Scientist: The target is a RelE/ParE family toxin from the Rhizobium/Agrobacterium group: MGADGEREFRISPFAQRDLEDIWSFTVDKWSWEQAGKYHADLLRVFAQLVSGQMKGREVDVRTGYRKYPVGSHFVFYRPRSYGIEIIRVLHRRMDVSRHL

The starting binder is a nanobody, numbered sequentially along its chain: QVQLVESGGGLVQAGGSLRLSCAASGRTFRILMMGWFRQAPGKEREFVAAIGWSRGTPYYADSVKGRFTISRDNAKNTVYLQMNSLKPEDTAVYYCAAWTYYGDYGDFNLEPEYWGQGTQVTVSS

In silico complex, binder last:
């Protein structure tokens, strides 16, 4: 589509699975309501990253990727022509080199 | 955006079974989860069941566990609710609902972003 479209975030297939796993874990650990609130927080951060209100740090092990913390997770993303691509949403304790 | 159309409601005797369907159309690649809520006369709408779109993880309200089964067919963008061992208390309008990855920024209020028109389920004794 034309270059004048609004910039957007798009969620990779792996990140979609990460988000469902996070929802499931949060429901099991706390509640449906907490899962919804945490999901909303993640989406708000995705929007802020695409708009430039927030900017992640460069990822040491993968040039071109950035990470931004949200709660207990890091959002990993990269720039794309349409805005940003959400690559993964990984728990802060995960070994990034094994999952990127 | 996303449109949801329910079908399969009707009148059934207590102890019977009914299968609801909900077909999604439009920008369906946005769907995170789909599910069902119900509303009986004079009561607030209540959660019944949901299923995650990527992993197929099901969730159920306590009142329906063991009796209802939610499933999905991603190729048809359709979710199903198999309702067994129906009770008069299950009488309600059943609404299909969807949560998306791309909901309104800052407007997520713990409720699904898209809703169907509802289908009546009536369980007689």
């Amino acid at each position: 589509m034309g270059a004048d479209g609004e910039r957007e975030f798009r969620i990779s297939p792996f990140a979609q699975r990460d988000l469902e796993d996070i929802w499931s874990f949060t429901v099991d650990k706390w509640s449906w309501e907490q899962a919804g609130k945490y999901h909303a927080d993640l989406l708000r951060v995705f929007a802020q990253l695409v708009s430039g209100q927030m900017k992640g740090r460069e990822v040491d092990v993968r040039t071109g990727y950035r990470k931004y913390p949200v709660g207990s997770h890091f959002v990993f993303y990269r720039p794309r022509s349409y805005g940003i691509e959400i690559i993964r949403v990984l728990h802060r304790r995960m070994d990034v080199s094994r999952h990127l | 955006q996303v449109q949801l159309v329910e079908s399969g409601g009707g009148l059934v005797q207590a102890g019977g079974s009914l299968r609801l369907s909900c077909a999604a159309s439009g920008r369906t690649f946005r769907i995170l989860m789909m599910g069902w809520f119900r509303q009986a006369p004079g009561k607030e709408r209540e959660f019944v069941a949901a299923i995650g779109w990527s992993r197929g993880t099901p969730y159920y309200a306590d009142s329906v566990k063991g009796r209802f089964t939610i499933s999905r067919d991603n190729a048809k963008n359709t979710v199903y609710l198999q309702m067994n061992s129906l009770k008069p208390e299950d009488t309600a309008v059943y609404y299909c609902a969807a949560w998306t990855y791309y909901g309104d920024y800052g407007d997520f209020n713990l409720e699904p972003e898209y809703w169907g028109q509802g289908t009546q389920v009536t369980v007689s004794s």

How does it sit?

Colleague: Its CDR2 loop meets the target helix carrying Glu20 and Trp23, CDR1 touches Trp23 and Trp32, and CDR3 stretches from a strand at Ile11 to the helix around Ala40. The structures are computed, and every effect comes from comparing predicted interfaces rather than from measurement.

Scientist: The first step changes glycine 52 to lysine in CDR2 and tyrosine 102 to valine in CDR3. The glycine grazes target Glu20, while the tyrosine touches Phe9 and Arg10 and hydrogen-bonds to Ile11's backbone. Is the binder predicted to bind better?

Colleague: No, far worse, with no reliable pose. Lysine may crowd the interface, and valine cannot reach as tyrosine does, but the effects can't be separated.

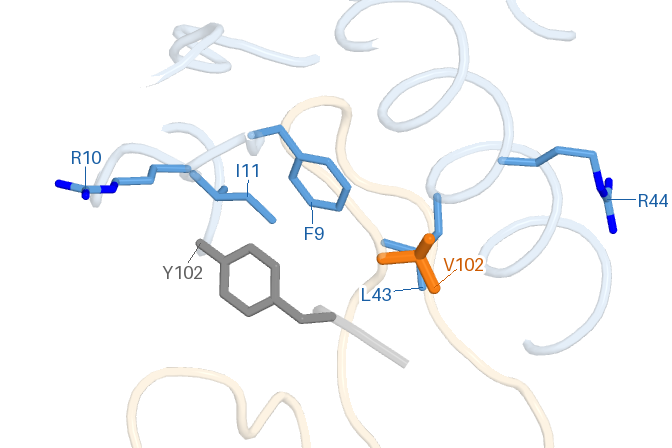
Tyrosine 102 to valine, overlaid on the earlier pose, with the old side chain gray, the new one orange and target residues including Phe9, Arg10 and Ile11 blue. Each close-up shows one of several predicted models, with close polar atoms joined by dashes; a bond that most other predictions lack is treated as absent in the text.

Scientist: Binder Arg55 lies against target Arg17 and Glu20 and forms a salt bridge with Asp21, while Trp99 rests on target Trp32. Would arginine 55 to glycine with tryptophan 99 to leucine make it better?

Colleague: Probably not; it looks far worse, and no dependable pose emerges. Losing the salt bridge, the aromatic contact or both could be responsible.

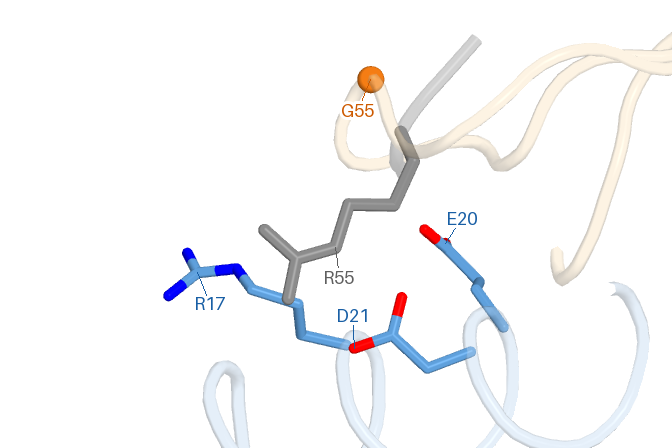
Arginine 55 to glycine, with target Arg17, Glu20 and Asp21.

Scientist: Next come arginine 30 to serine and tyrosine 101 to phenylalanine. The arginine has no steady contact; the tyrosine touches target Ile11, Gln16 and Leu19. Does stronger binding result?

Colleague: Yes, stronger binding is predicted, and this becomes the working design. Ser30 has no steady contact either. Phe101 keeps Gln16 and Leu19 and gains a backbone hydrogen bond to target His39. Dropping the hydroxyl may suit that partly nonpolar patch, though either replacement could be responsible.

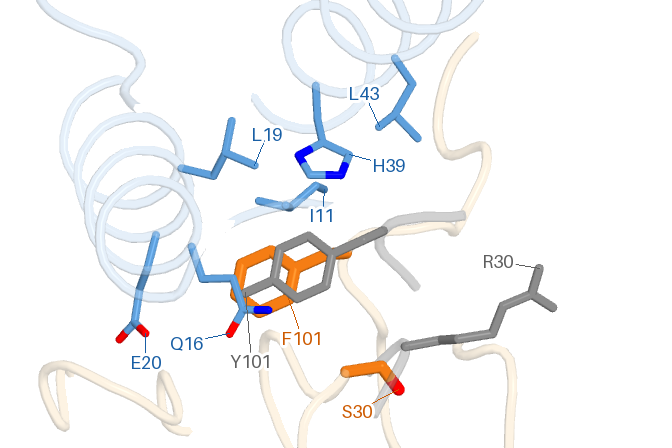
Tyrosine 101 to phenylalanine and arginine 30 to serine, with target Gln16, Leu19 and His39.

Scientist: Does it bind better with phenylalanine 29 to tyrosine and glycine 52 to aspartate? The old residues only brush target Gln16 and Glu20, respectively.

Colleague: No, the prediction is far worse. Tyr29 still just brushes Gln16, and Asp52 hydrogen-bonds to target Ser24. An acid near Glu20 may be repelled, although the pairing leaves that uncertain.

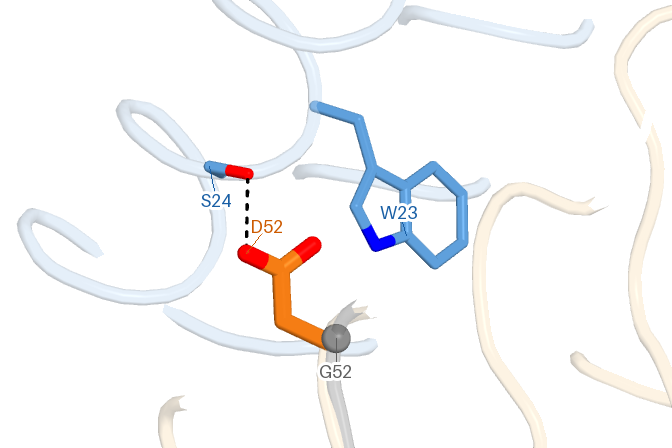
Glycine 52 to aspartate, with the old binder overlaid on the new pose, beside target Trp23 and Ser24.

Scientist: In CDR3, Tyr105 lies against target Trp23, Gly36 and His39. Would tyrosine 105 to phenylalanine help?

Colleague: Probably not; it looks unchanged, so tyrosine stays. Phenylalanine keeps those contacts and adds target Ala40 and Leu43, which suggests the hydroxyl matters little.

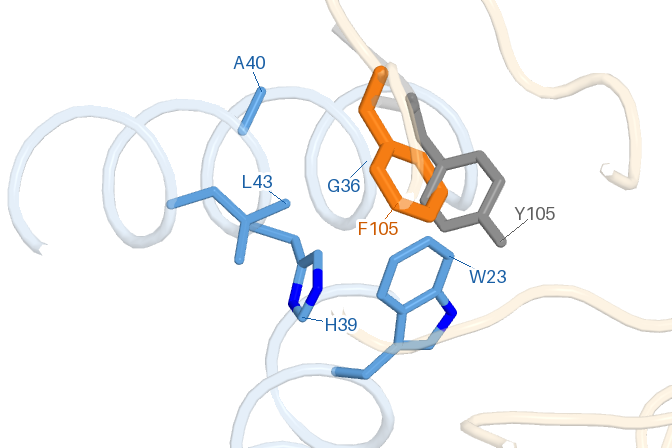
Tyrosine 105 to phenylalanine, with target Trp23, His39, Ala40 and Leu43.

Scientist: Gly52 still only grazes target Glu20. Does glycine 52 to leucine bring stronger binding?

Colleague: Yes, predicted binding strengthens, and Leu52 joins the working design. It nestles against target Glu20 and Trp23. Its branched, uncharged side chain probably fits a gap that glycine leaves empty.

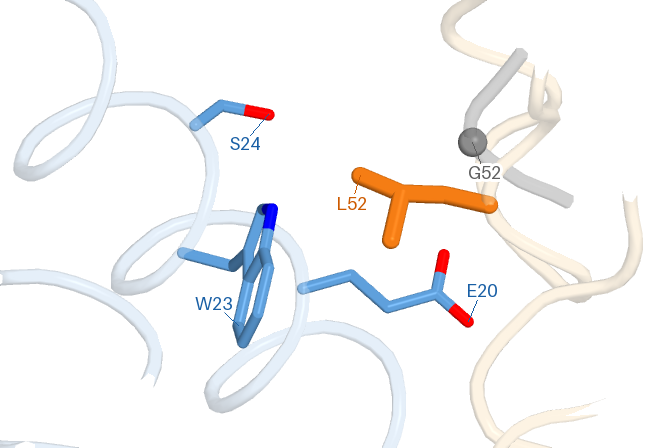
Glycine 52 to leucine, with target Glu20, Trp23 and Ser24.

Scientist: Binder Gly103 makes only glancing contact with target Leu43. Is binding better with glycine 103 to histidine?

Colleague: No, it is predicted to be about the same, and glycine stays. Histidine hardly reaches Leu43 either, so this position probably sits outside the close-fitting interface.

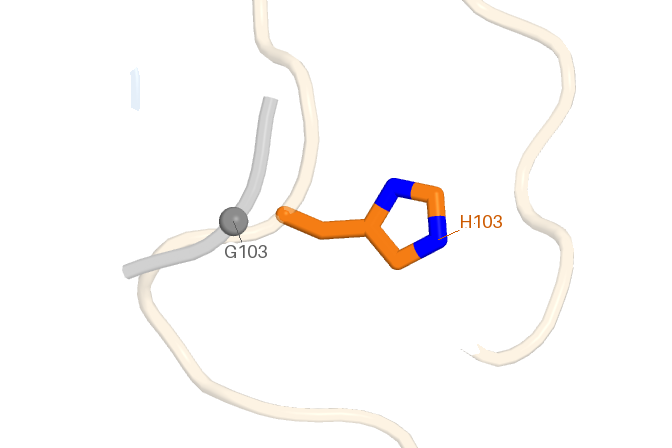
Glycine 103 to histidine, with no target residue near enough to draw.

Scientist: Would tryptophan 99 to leucine alone be an improvement? In the working design, this CDR3 residue just skims target Trp32.

Colleague: Probably not; it looks worse. Leucine only skims target Trp23. The large ring may support the binder's own loops, since such light contact hardly explains the loss.

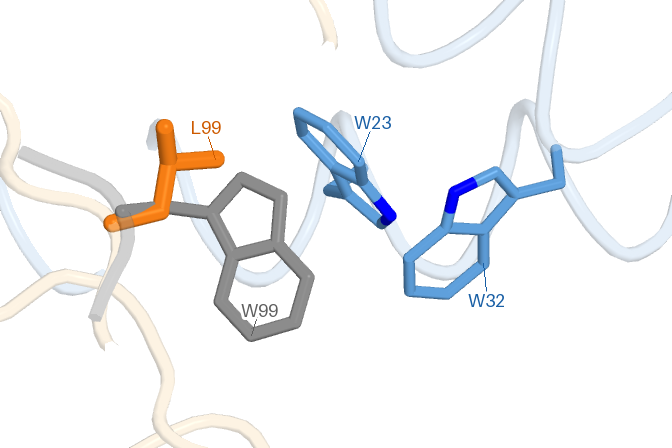
Tryptophan 99 to leucine, with target Trp23 and Trp32.

Scientist: In CDR2, Gly56 brushes target Glu20 and Thr57 brushes Ser24. Do glycine 56 to asparagine and threonine 57 to serine strengthen binding?

Colleague: No; predicted binding roughly matches the working design, so neither is kept. Asn56 finds no steady partner, while Ser57 hydrogen-bonds to Ser24. That bond may merely replace one with water.

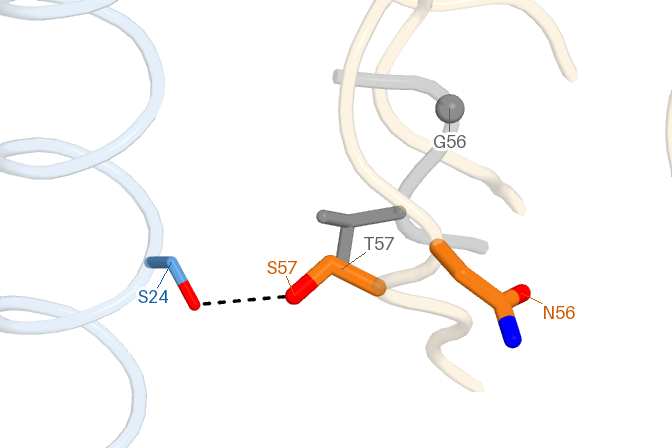
Threonine 57 to serine and glycine 56 to asparagine, with target Ser24.

Scientist: Leu52 rests against target Glu20 and Trp23. Does the binder do better with leucine 52 to glutamate?

Colleague: No, far worse in the prediction. Glu52 hydrogen-bonds to target Ser24 but gives up both leucine contacts, and binder Arg55 leaves target Arg17. As with aspartate, negative charge near Glu20 probably costs more than the bond returns.

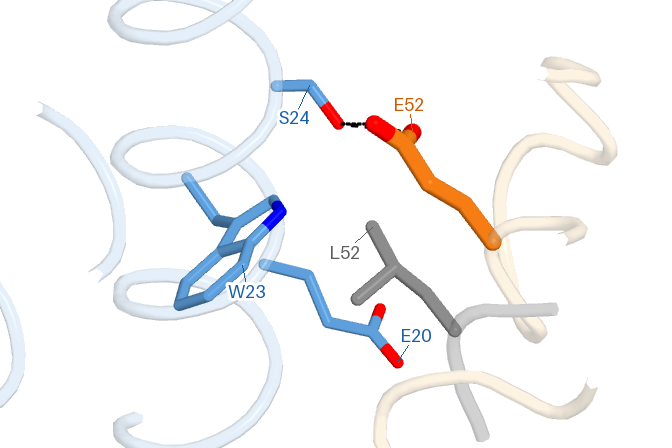
Leucine 52 to glutamate, with target Glu20, Trp23 and Ser24.

Scientist: Tyr105 now lies against target Arg44. Would tyrosine 105 to valine improve things?

Colleague: Probably not; it looks unchanged, and tyrosine remains. Valine has no steady target contact, so the ring seems dispensable in this pose.

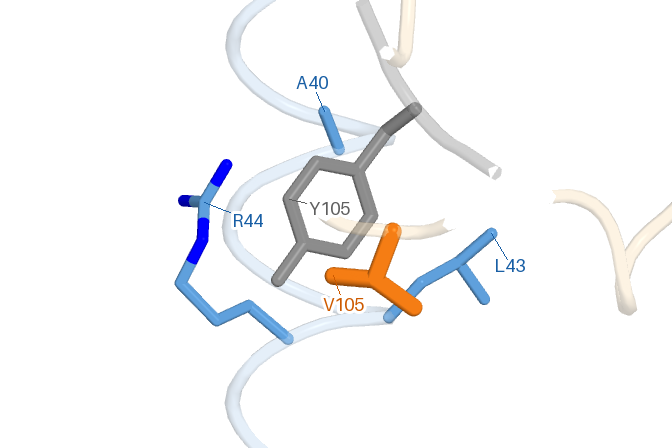
Tyrosine 105 to valine, with target Ala40, Leu43 and Arg44.

Scientist: Does leucine 52 to tyrosine, at that spot against target Glu20 and Trp23, give stronger binding?

Colleague: No, predicted binding weakens. Tyrosine keeps both contacts and adds target Ser24, but its broad, rigid ring may fit the space less well. Touching more residues need not help.

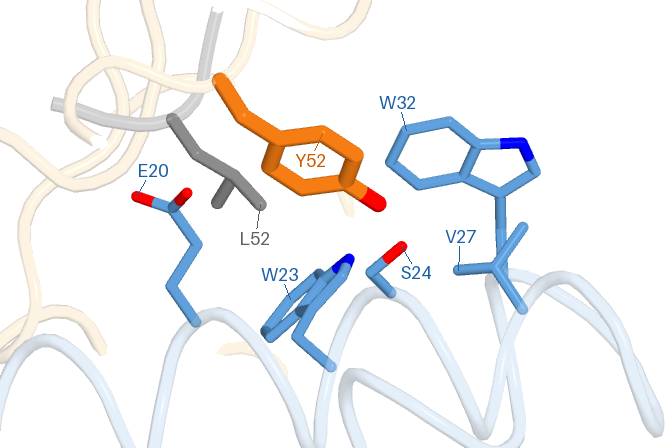
Leucine 52 to tyrosine, with target Glu20, Trp23 and Ser24.

Scientist: Is it better with leucine 52 to proline and leucine 110 to tyrosine? Leu52 has those same two partners, and Leu110 in CDR3 lightly touches target Trp23, Trp32 and Gly36.

Colleague: No, it is predicted to be worse. Tyr110 settles against target Trp23, Gly36, His39 and Leu43, but Pro52 has no steady contact. Losing leucine's fit may outweigh the new contacts, though neither effect is isolated.

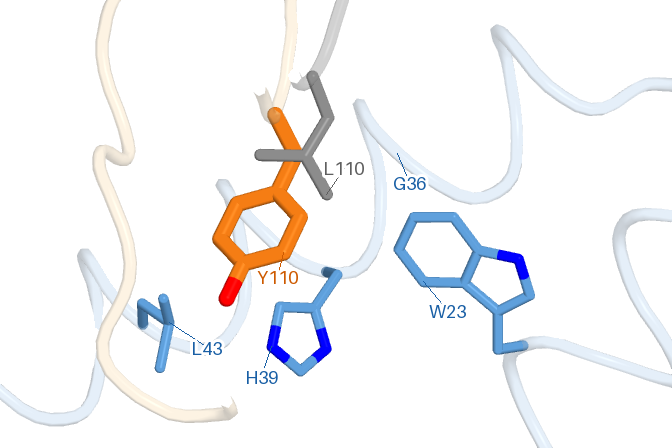
Leucine 110 to tyrosine, with target Trp23, Gly36, His39 and Leu43.

Scientist: Tyr59, at the end of CDR2, covers target Trp23, Val27 and Trp32, while Tyr105 touches Arg44. Would tyrosine 59 to arginine with tyrosine 105 to proline help?

Colleague: Probably not; it looks far worse, and the binder sits differently. Both new residues touch Trp32, and Arg59 forms a salt bridge with target Glu33. Arginine may cover the nonpolar patch poorly, or proline may distort CDR3.

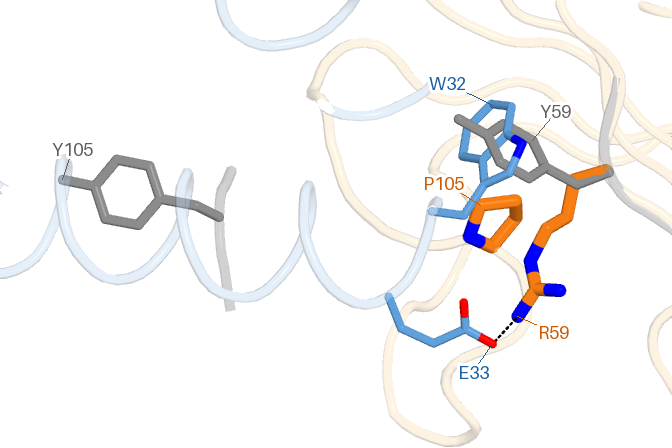
Tyrosine 59 to arginine and tyrosine 105 to proline, with the old binder overlaid on the new pose, beside target Trp32 and Glu33.

Scientist: In CDR1, Met33 lies against target Trp23 and Trp32. Does methionine 33 to proline produce stronger binding?

Colleague: Yes, stronger binding is predicted, and Pro33 enters the working design. It keeps both tryptophans while the pose shifts. Binder Ile31 gains target Ile11, Gln16 and a backbone hydrogen bond to His39, while Phe101 leaves Gln16 and Leu19. Proline's compact, rigid ring may set the loop in a better position.

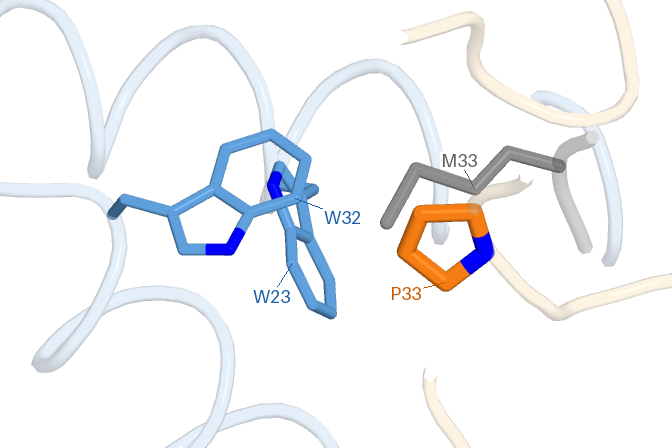
Methionine 33 to proline, with target Trp23 and Trp32.

Scientist: Leu52 now touches target Glu20, Trp23 and Trp32. Its neighbor Trp53 contacts Gln16, Leu19, Glu20, Trp23 and His39, with hydrogen bonds to Gln16 and Glu20. Is binding better with leucine 52 to methionine and tryptophan 53 to tyrosine?

Colleague: No, the prediction is far worse and yields no trustworthy pose. Tyrosine may underfill tryptophan's site, but methionine could equally be responsible.

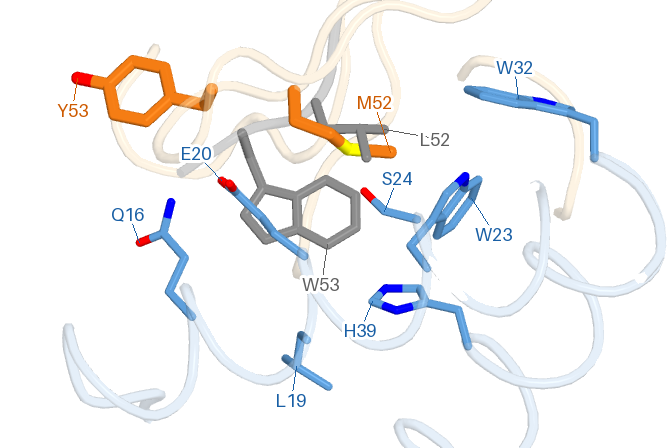
Tryptophan 53 to tyrosine and leucine 52 to methionine, with target Gln16, Leu19, Glu20, Trp23 and His39.

Scientist: Would proline 33 to glutamine, where the ring meets target Trp23 and Trp32, be an improvement?

Colleague: Probably not; it looks far worse. Glutamine retains only Trp32, the pose shifts, and binder Ile31 loses the contacts it had gained. A flexible, polar side chain seems poorly suited to these two aromatic rings.

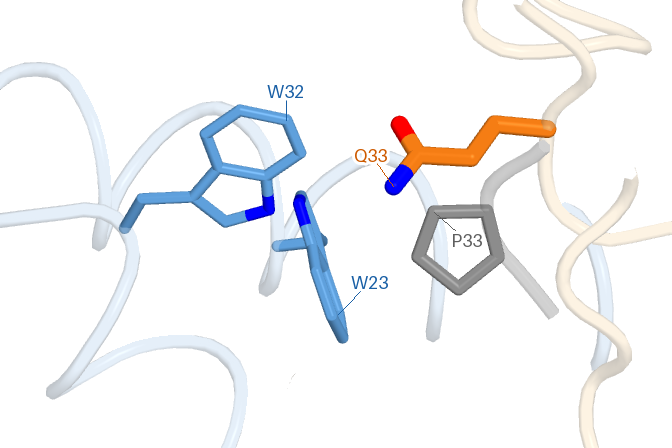
Proline 33 to glutamine, with target Trp23 and Trp32.

Scientist: Does leucine 52 to methionine alone strengthen binding, at the site against target Glu20, Trp23 and Trp32?

Colleague: No, predicted binding weakens greatly. Methionine keeps all three partners, though binder Phe101 loses target His39. The contacts don't explain so large a drop; leucine's branched shape may matter. The earlier paired result therefore can't be pinned on position 53.

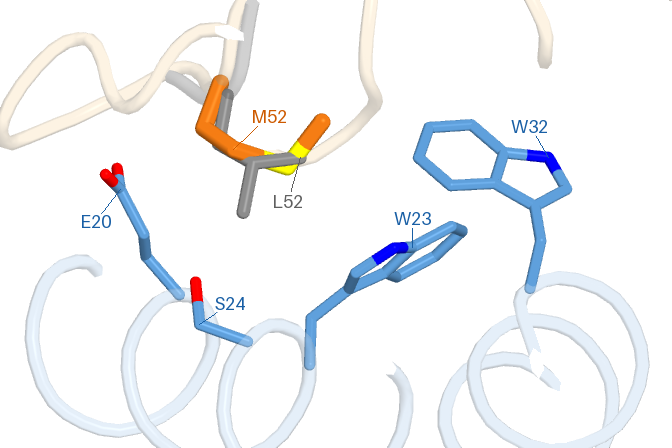
Leucine 52 to methionine, with target Glu20, Trp23 and Trp32.

Scientist: Which design comes out best overall?

Colleague: The one carrying Ser30, Pro33, Leu52 and Phe101. It is predicted to bind far better than the start, with a confidently modelled interface: QVQLVESGGGLVQAGGSLRLSCAASGRTFSILPMGWFRQAPGKEREFVAAILWSRGTPYYADSVKGRFTISRDNAKNTVYLQMNSLKPEDTAVYYCAAWTFYGDYGDFNLEPEYWGQGTQVTVSS

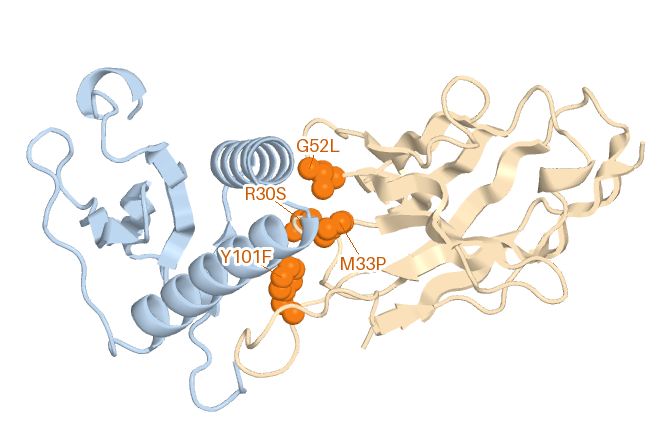
The whole final complex, with the target pale blue, the binder pale orange and side chains that differ from the start as orange spheres.

Scientist: So what does this target want from a binder?

Colleague: The predictions favor closely fitted nonpolar side chains around target Trp23 and Trp32: compact proline at binder position 33, branched leucine at 52 and tryptophan at 99, with Tyr59 covering Val27 and Trp32. In the final model, binder residues 53 to 57 hold target Glu20 through backbone hydrogen bonds, Arg55 pairs with Asp21, and Ile31, Trp53 and Phe101 gather around His39. Those contacts look worth preserving, though their individual contributions are not isolated.

Binder positions 56, 57, 103 and 105 appear tolerant of the conservative or peripheral replacements that left predictions unchanged, but that was before the pose shifted. The predictions argue against glutamine at 33, leucine at 99, and acids, tyrosine or even methionine at 52, where shape seems to matter as much as nonpolar character.